# Editing a minibinder against DMP19

The target is the DNA mimic protein DMP19 C-terminal domain-containing protein, from bacteria.

Target sequence: MDTGRIKSGDESDKGLELHMEQVYKKITVDDLKNIDDTWDITQPMYWRVDIYGSYEEYLKSAEAFTLEQRYLLATTWYFLEVNNGGHWQFLENSTGIVWEDTLNGFQLFGMNELAANLQKIADCFGGRIPYDRDMRCDRLQEWMQDEKIEDLFEDADSFVYDYEGVYEDEYVRTHPEKFVFDGYYEMS

The site is mostly helical. It combines the target's nonpolar W39, W47, F79 and L80 with polar N83 and N84, and includes acidic D37, E168 and D169. The 66-residue binder meets it with helices 1 and 3.

Starting binder: MRFRALLRILRAFREARRRNPGGDPRSSFREAFMRMARASGIDPEEFLRLFKMFLIFFLFIPRRDR

Predicted starting complex, target first:
């Protein structure tokens, strides 16, 4: 996949320069049929979608993308967080707001075992994980040093680490029209 | 760049942090990254791409407004 990268240093010509990188990216059906890596195709969504506010703001920031692109971004955040700090980190950070898109994305991408694994975590919250970060953190605080919960989280983390099924790249290669992009985003 | 290779590096970095919780996080990451690169036989150009992916991820991971 070729990435057209455009760096934009707006009007700055002195010692303090703000590092905003404007990037052009064109992702075609032919690119997507042959991908061996999903990181690059998540970058327009990664930089443009807002996970730091309300769920309504999240949905609005994602409205220019397809549902499938939104799901791919969600599962990407999930994998980054769970591999870096487990489900605990995924829920404690702003990334927990994408939990439902992650679950639905796994189902769409044919990764149902991972969806079922995530649902076990959601069941600790009563079946659904709150979109509100403060609510998630309050529950995590209540669960600190609860051995039963810690074991459940450790089991869920291990399941992700040992997972050997299909991954989202297979879905992307077979549904390339859902992941095309031709436009700009800012890396800030 | 291989997204799953990045995930393995992040996991190795997590394990390194857990082994030395008082240590310098950058040193823990460097140790984990080099260990994974050696074990995997990673091509030098792929190594550079993975390192750049980590810098992007590390710099732009959601601050937990922690």
């Amino acid at each position: 996949m070729d990435t057209g990268r455009i760096k934009s240093g707006d009007e700055s010509d002195k010692g303090l320069e703000l590092h905003m990188e404007q990037v052009y990216k064109k992702i075609t059906v032919d690119d997507l049929k042959n991908i061996d890596d999903t990181w690059d195709i998540t970058q327009p969504m990664y930089w443009r979608v807002d996970i730091y506010g309300s769920y309504e703001e999240y949905l609005k920031s994602a409205e220019a993308f397809t549902l499938e692109q939104r799901y791919l971004l969600a599962t990407t955040w999930y994998f980054l967080e769970v591999n870096n700090g487990g489900h605990w980190q995924f829920l404690e950070n702003s990334t927990g707001i994408v939990w439902e898109d992650t679950l639905n994305g796994f189902q769409l991408f044919g990764m149902n075992e991972l969806a079922a694994n995530l649902q076990k975590i959601a069941d600790c919250f009563g079946g659904r994980i709150p979109y509100d970060r403060d609510m998630r953190c309050d529950r995590l605080q209540e669960w600190m040093q609860d051995e039963k919960i810690e074991d459940l989280f450790e089991d869920a983390d291990s399941f992700v680490y040992d997972y050997e099924g299909v991954y989202e790249d297979e879905y992307v290669r077979t549904h390339p029209e859902k992941f095309v992009f031709d436009g700009y985003y800012e890396m800030s | 760049m291989r997204f799953r290779a990045l995930l393995r590096i992040l996991r190795a970095f997590r394990e390194a942090r857990r082994r030395n919780p008082g240590g310098d996080p950058r040193s823990s990451f460097r140790e984990a990254f080099m260990r994974m690169a050696r074990a995997s036989g990673i091509d030098p150009e792929e190594f550079l791409r993975l390192f750049k992916m980590f810098l992007i991820f590390f710099l732009f991971i959601p601050r937990r407004d922690r």

All structures and binding effects here are computed, not measured. Each design is made from, and compared with, the working design, the best so far. Edits always refer to binder residues.

## Helix 1 and its neighbours

What does F3M do? The binder's F3 rests against target W39, T76, F79 and L80, and its backbone hydrogen-bonds to D37. Predicted binding is weaker, and the binder cannot be placed reliably. Flexible methionine probably fills this pocket less well than a flat ring.

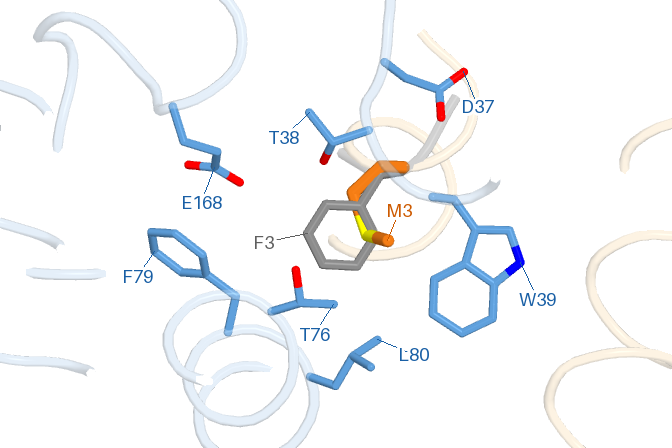
F3M near target W39, F79 and L80, with the old side chain gray, the new one orange and target residues blue. Throughout, dashed lines are the polar contacts of just the one model drawn; the description keeps to bonds found in a majority of the models.

How does F3M+P62Y fare? Besides F3, this replaces P62, which lies against target Y52. The design ranks far worse, with no trustworthy pose. Since F3M alone costs less, P62Y seems to add a penalty, perhaps by changing the local backbone shape.

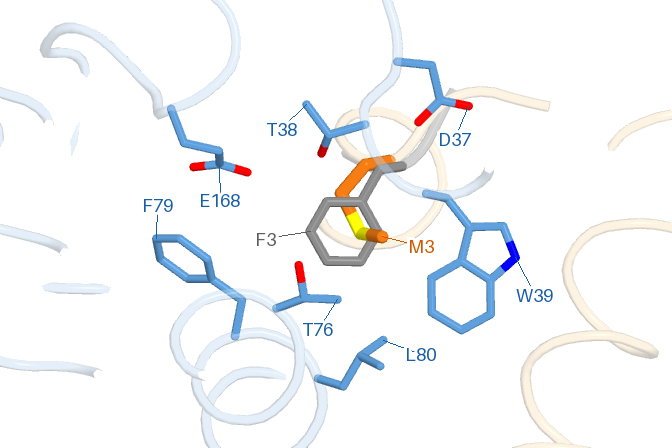
F3M beside target D37, W39 and F79.

What follows from R2Y+L7F? R2 bonds to target D37 through its backbone, while L7 touches F79, L80 and N83. The binder is predicted to bind much more weakly, and its position is uncertain. A ring may crowd the space leucine occupied, but the edits cannot be separated.

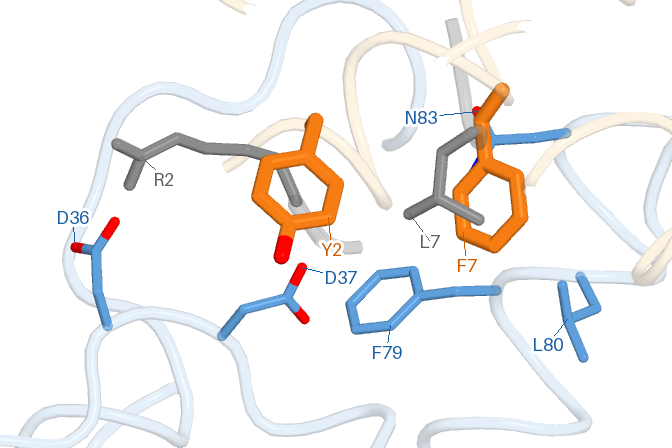
R2Y and L7F with target D37, F79, L80 and N83.

What about L10Y? L10 nestles against target L80, N83 and N84. Predicted binding is much weaker, without a dependable model of the complex. Tyrosine is plausibly too bulky here.

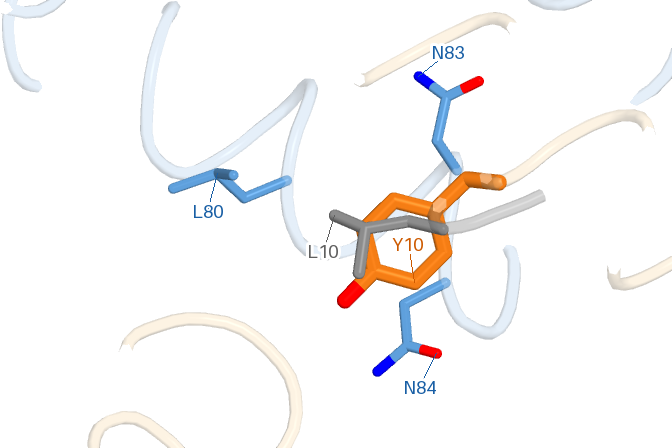
L10Y next to target L80, N83 and N84.

How does R17V+R66H compare? R17 hydrogen-bonds to the backbone and side chain of target N84, whereas R66 has no lasting contact. It ranks worse, and the pose is unresolved. Valine's side chain cannot form those bonds, which makes it the likelier cause.

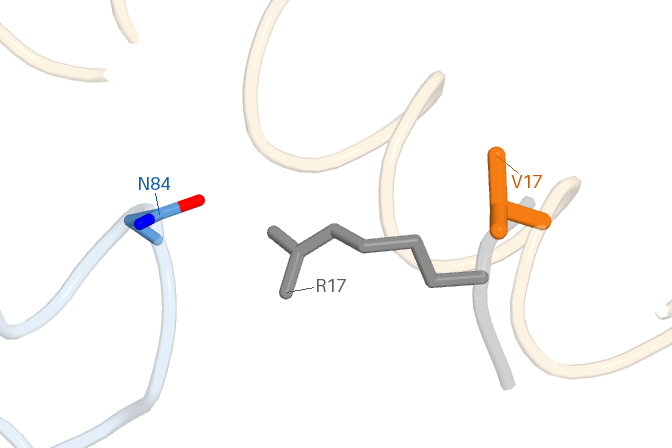
R17V and target N84.

What happens with R17P, at the same contact with N84? The design is predicted to bind far more weakly and has no reliable placement. Proline also lacks arginine's hydrogen-bond donors, and may distort helix 1 as well.

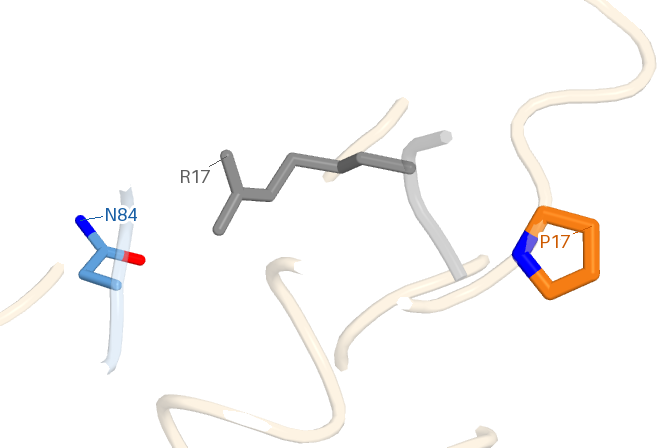
R17P near target N84, with the variant overlaid on the earlier pose.

## Where helices 1 and 3 meet the target

What does R17Y+F57L bring? R17 bonds to target N84, and F57 leans on L80. This design ranks much worse, again with an uncertain pose. Tyrosine may not reproduce arginine's bonds, and leucine offers less surface than phenylalanine. Either could matter.

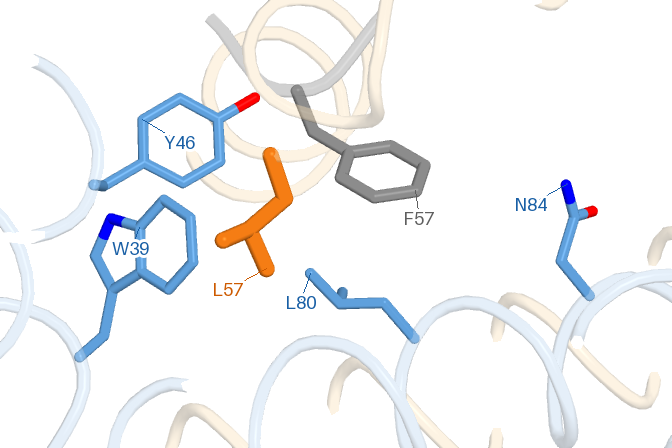
F57L among target W39, Y46, L80 and N84.

How does R2E+I56R perform? R2 has its backbone bond to target D37, and I56 lies against W47. Predicted binding is essentially unchanged, so the starting binder remains the working design.

The binder moves: E2 only grazes D37, R56 brushes W47 and M187, and F60 leaves W47. Meanwhile, binder R4 gains a salt bridge to target E168, which may offset the losses.

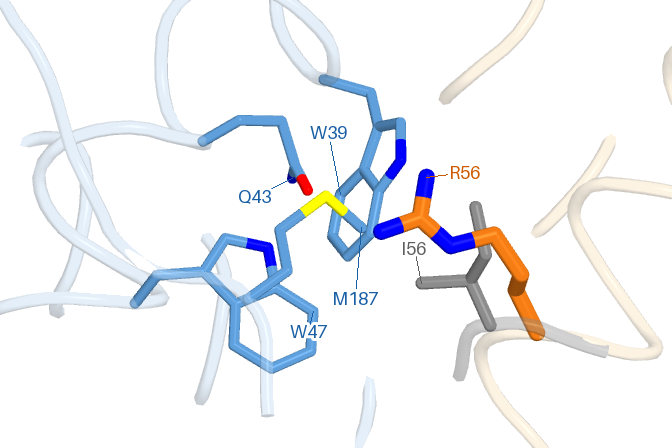
I56R with target W39, Q43, W47 and M187.

Where does F3S+I61Y land? F3 occupies the pocket by target W39 and F79, while I61 lightly touches Y46, Y52, W77 and E81. Predicted binding is far weaker, and no clear pose emerges. Small, polar serine would leave the pocket underfilled, though I61Y may contribute.

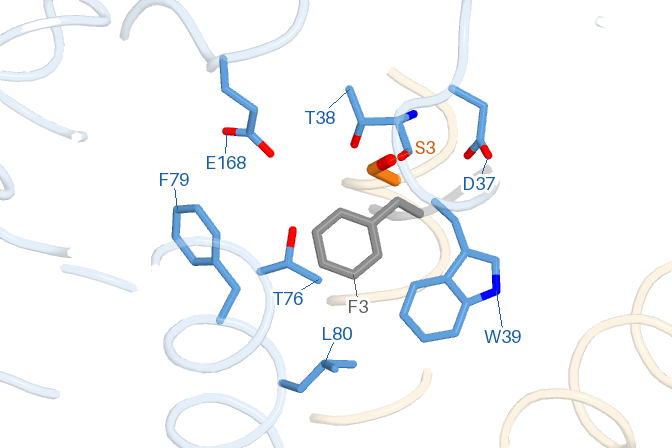
F3S near target W39, F79 and L80, with the variant overlaid on the earlier pose.

What is the effect of R14Y+F57Y? R14 contacts target N84 and G85 and forms a salt bridge with D157, while F57 touches L80. The pair ranks better and becomes the working design.

Y14 keeps the N84 and G85 contacts but gives up the salt bridge. Y57 fits against W77, L80, E81 and N84, and hydrogen-bonds to N84 and Q89. Elsewhere, binder R4 gains contact with F79 and a salt bridge to E168, and binder I56 reaches Y46. Tyrosine at 57 seems suited to a spot where nonpolar surface borders polar groups, but neither edit is tested alone.

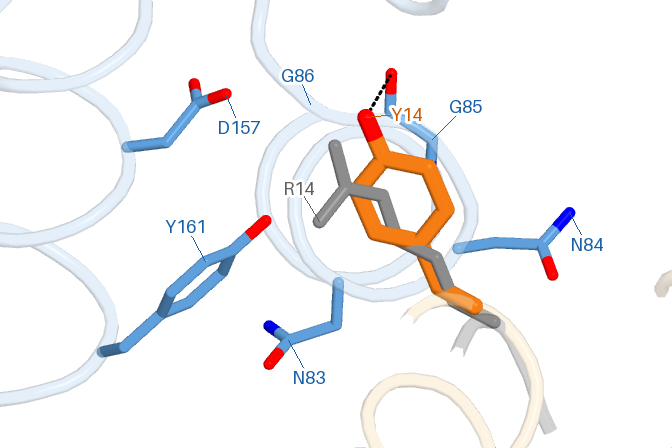
R14Y beside target N84, G85 and D157.

How does F3H+L7S do? F3 and L7 both cover target F79 and L80. The binder is predicted to bind much more weakly, with its placement in doubt. Two more polar side chains probably match this greasy patch poorly.

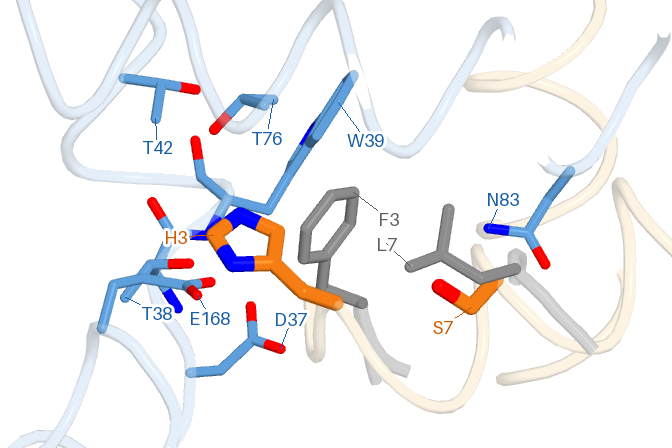
F3H and L7S near target W39, T76 and N83, with the variant overlaid on the earlier pose.

## Helix 2 and the ends of the chain

What does R35E change? R35, in helix 2, has no persistent contact with the target. Predicted binding is much stronger, and this becomes the working design.

E35 makes no lasting contact either, and binder R2 loses a salt bridge to target D40, so the contacts do not explain the gain. Reversing one charge might stabilize this arginine-rich binder's own fold.

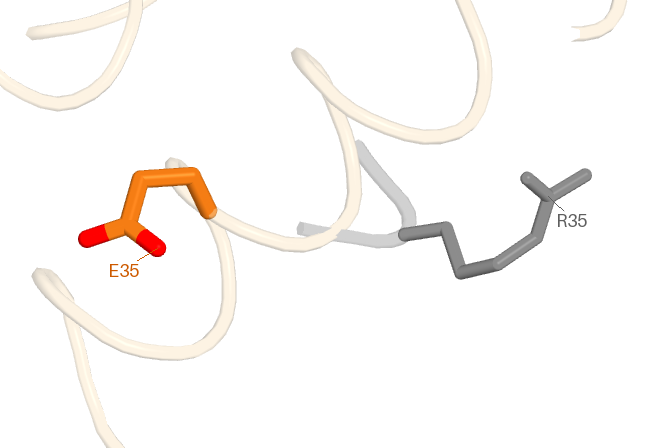
R35E, with the old binder overlaid on the new pose and no target residue near enough to show.

What comes of D65R? D65 touches target N93, S94 and R133, hydrogen-bonding to the last two and forming a salt bridge with R133. The design ranks about the same and is not kept. R65 trades that whole network for contact with Y52, suggesting that the network is replaceable.

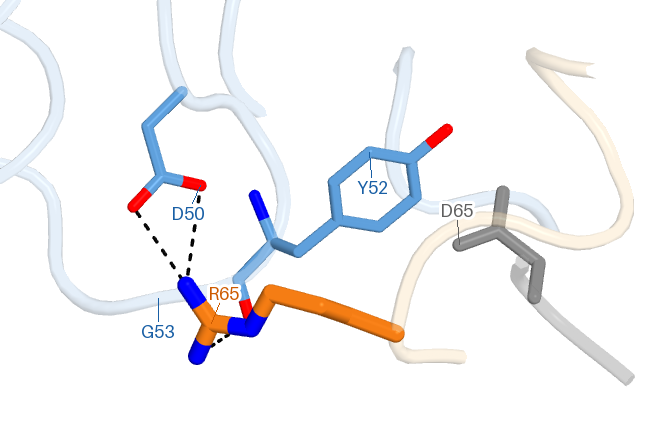
D65R near target D50, Y52 and G53, with the old binder overlaid on the new pose.

How does A5I+R66Q turn out? Neither A5 nor R66 holds a regular target contact. Predicted binding hardly changes, and the working design stays. The new side chains also remain off the interface, which probably explains the tolerance, although binder D65 loses its backbone bond to target R133.

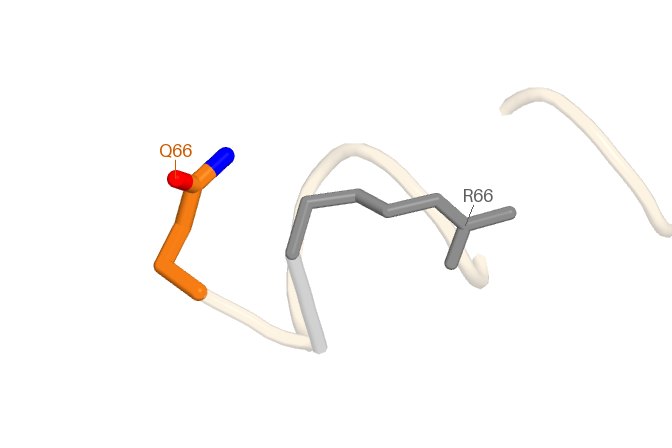
R66Q, with no target residue close enough to appear.

What does R64L do? R64 lies against target Y52. It ranks far worse.

L64 only skims Y52, and the binder is displaced. Binder R63 gains a backbone bond to Y52, but L6 loses W39 and L80, and R17 loses a bond to N84. Arginine's long side chain may help set the whole binder's orientation.

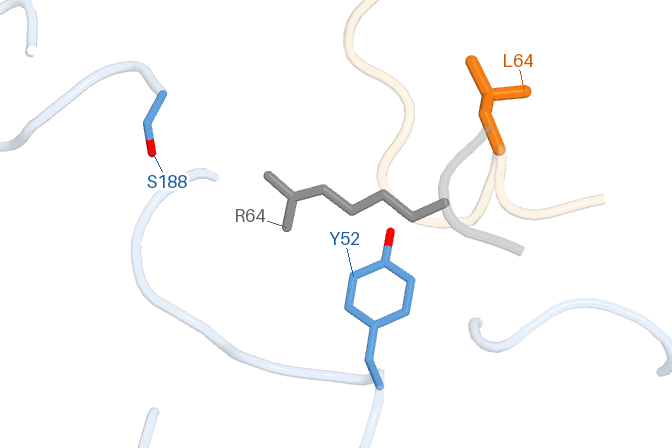
R64L with target Y52 and S188.

And R2A+M53I? R2 bonds through its backbone to target D37, and M53 rests on W39. Predicted binding is much weaker.

A2 scarcely reaches D37, while I53 still touches W39. Binder Y57 gains Y46 but loses its contact and hydrogen bond with E81, and binder I56 loses Y46. The D37 bond also vanishes with R2E+I56R at no net cost, so branched isoleucine disturbing helix 3 is a plausible but unproven cause.

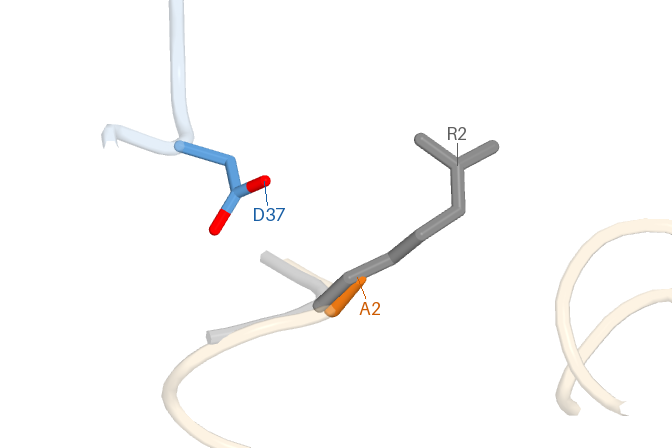
R2A beside target D37.

## The whole interface

The best design carries R14Y+R35E+F57Y. It ranks far better than the start, and its interface is modelled with confidence.

Final binder: MRFRALLRILRAFYEARRRNPGGDPRSSFREAFMEMARASGIDPEEFLRLFKMFLIYFLFIPRRDR

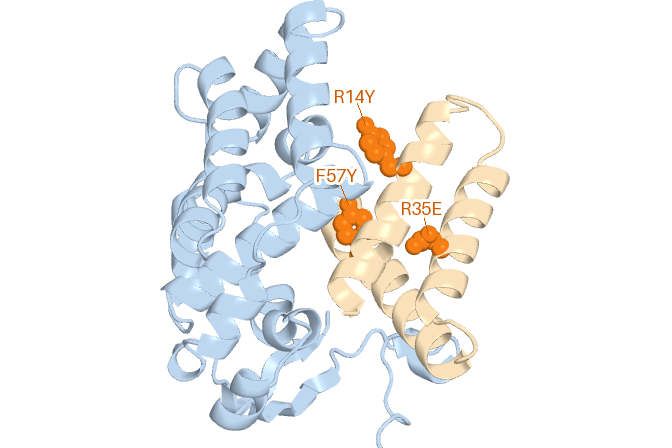
The final complex, with the target pale blue, the binder pale orange and the changed side chains as orange spheres.

The predictions favor a close nonpolar fit over the target's W39, F79, L80 and N83, supplied by phenylalanine at binder position 3 and leucines at 7 and 10. Around target N84, they favor hydrogen-bonding arginine at 17 and tyrosines at 14 and 57, adopted as a pair. They also prefer arginine at 64 against target Y52 and glutamate at 35, away from the interface. Binder positions 5, 65 and 66 tolerate the changes tried.

The edits they disfavor are methionine at 3, tyrosine at 10, proline at 17 and leucine at 64. On the less direct evidence of paired edits, they also argue against polar side chains at 3 and 7 and against other replacements for R17.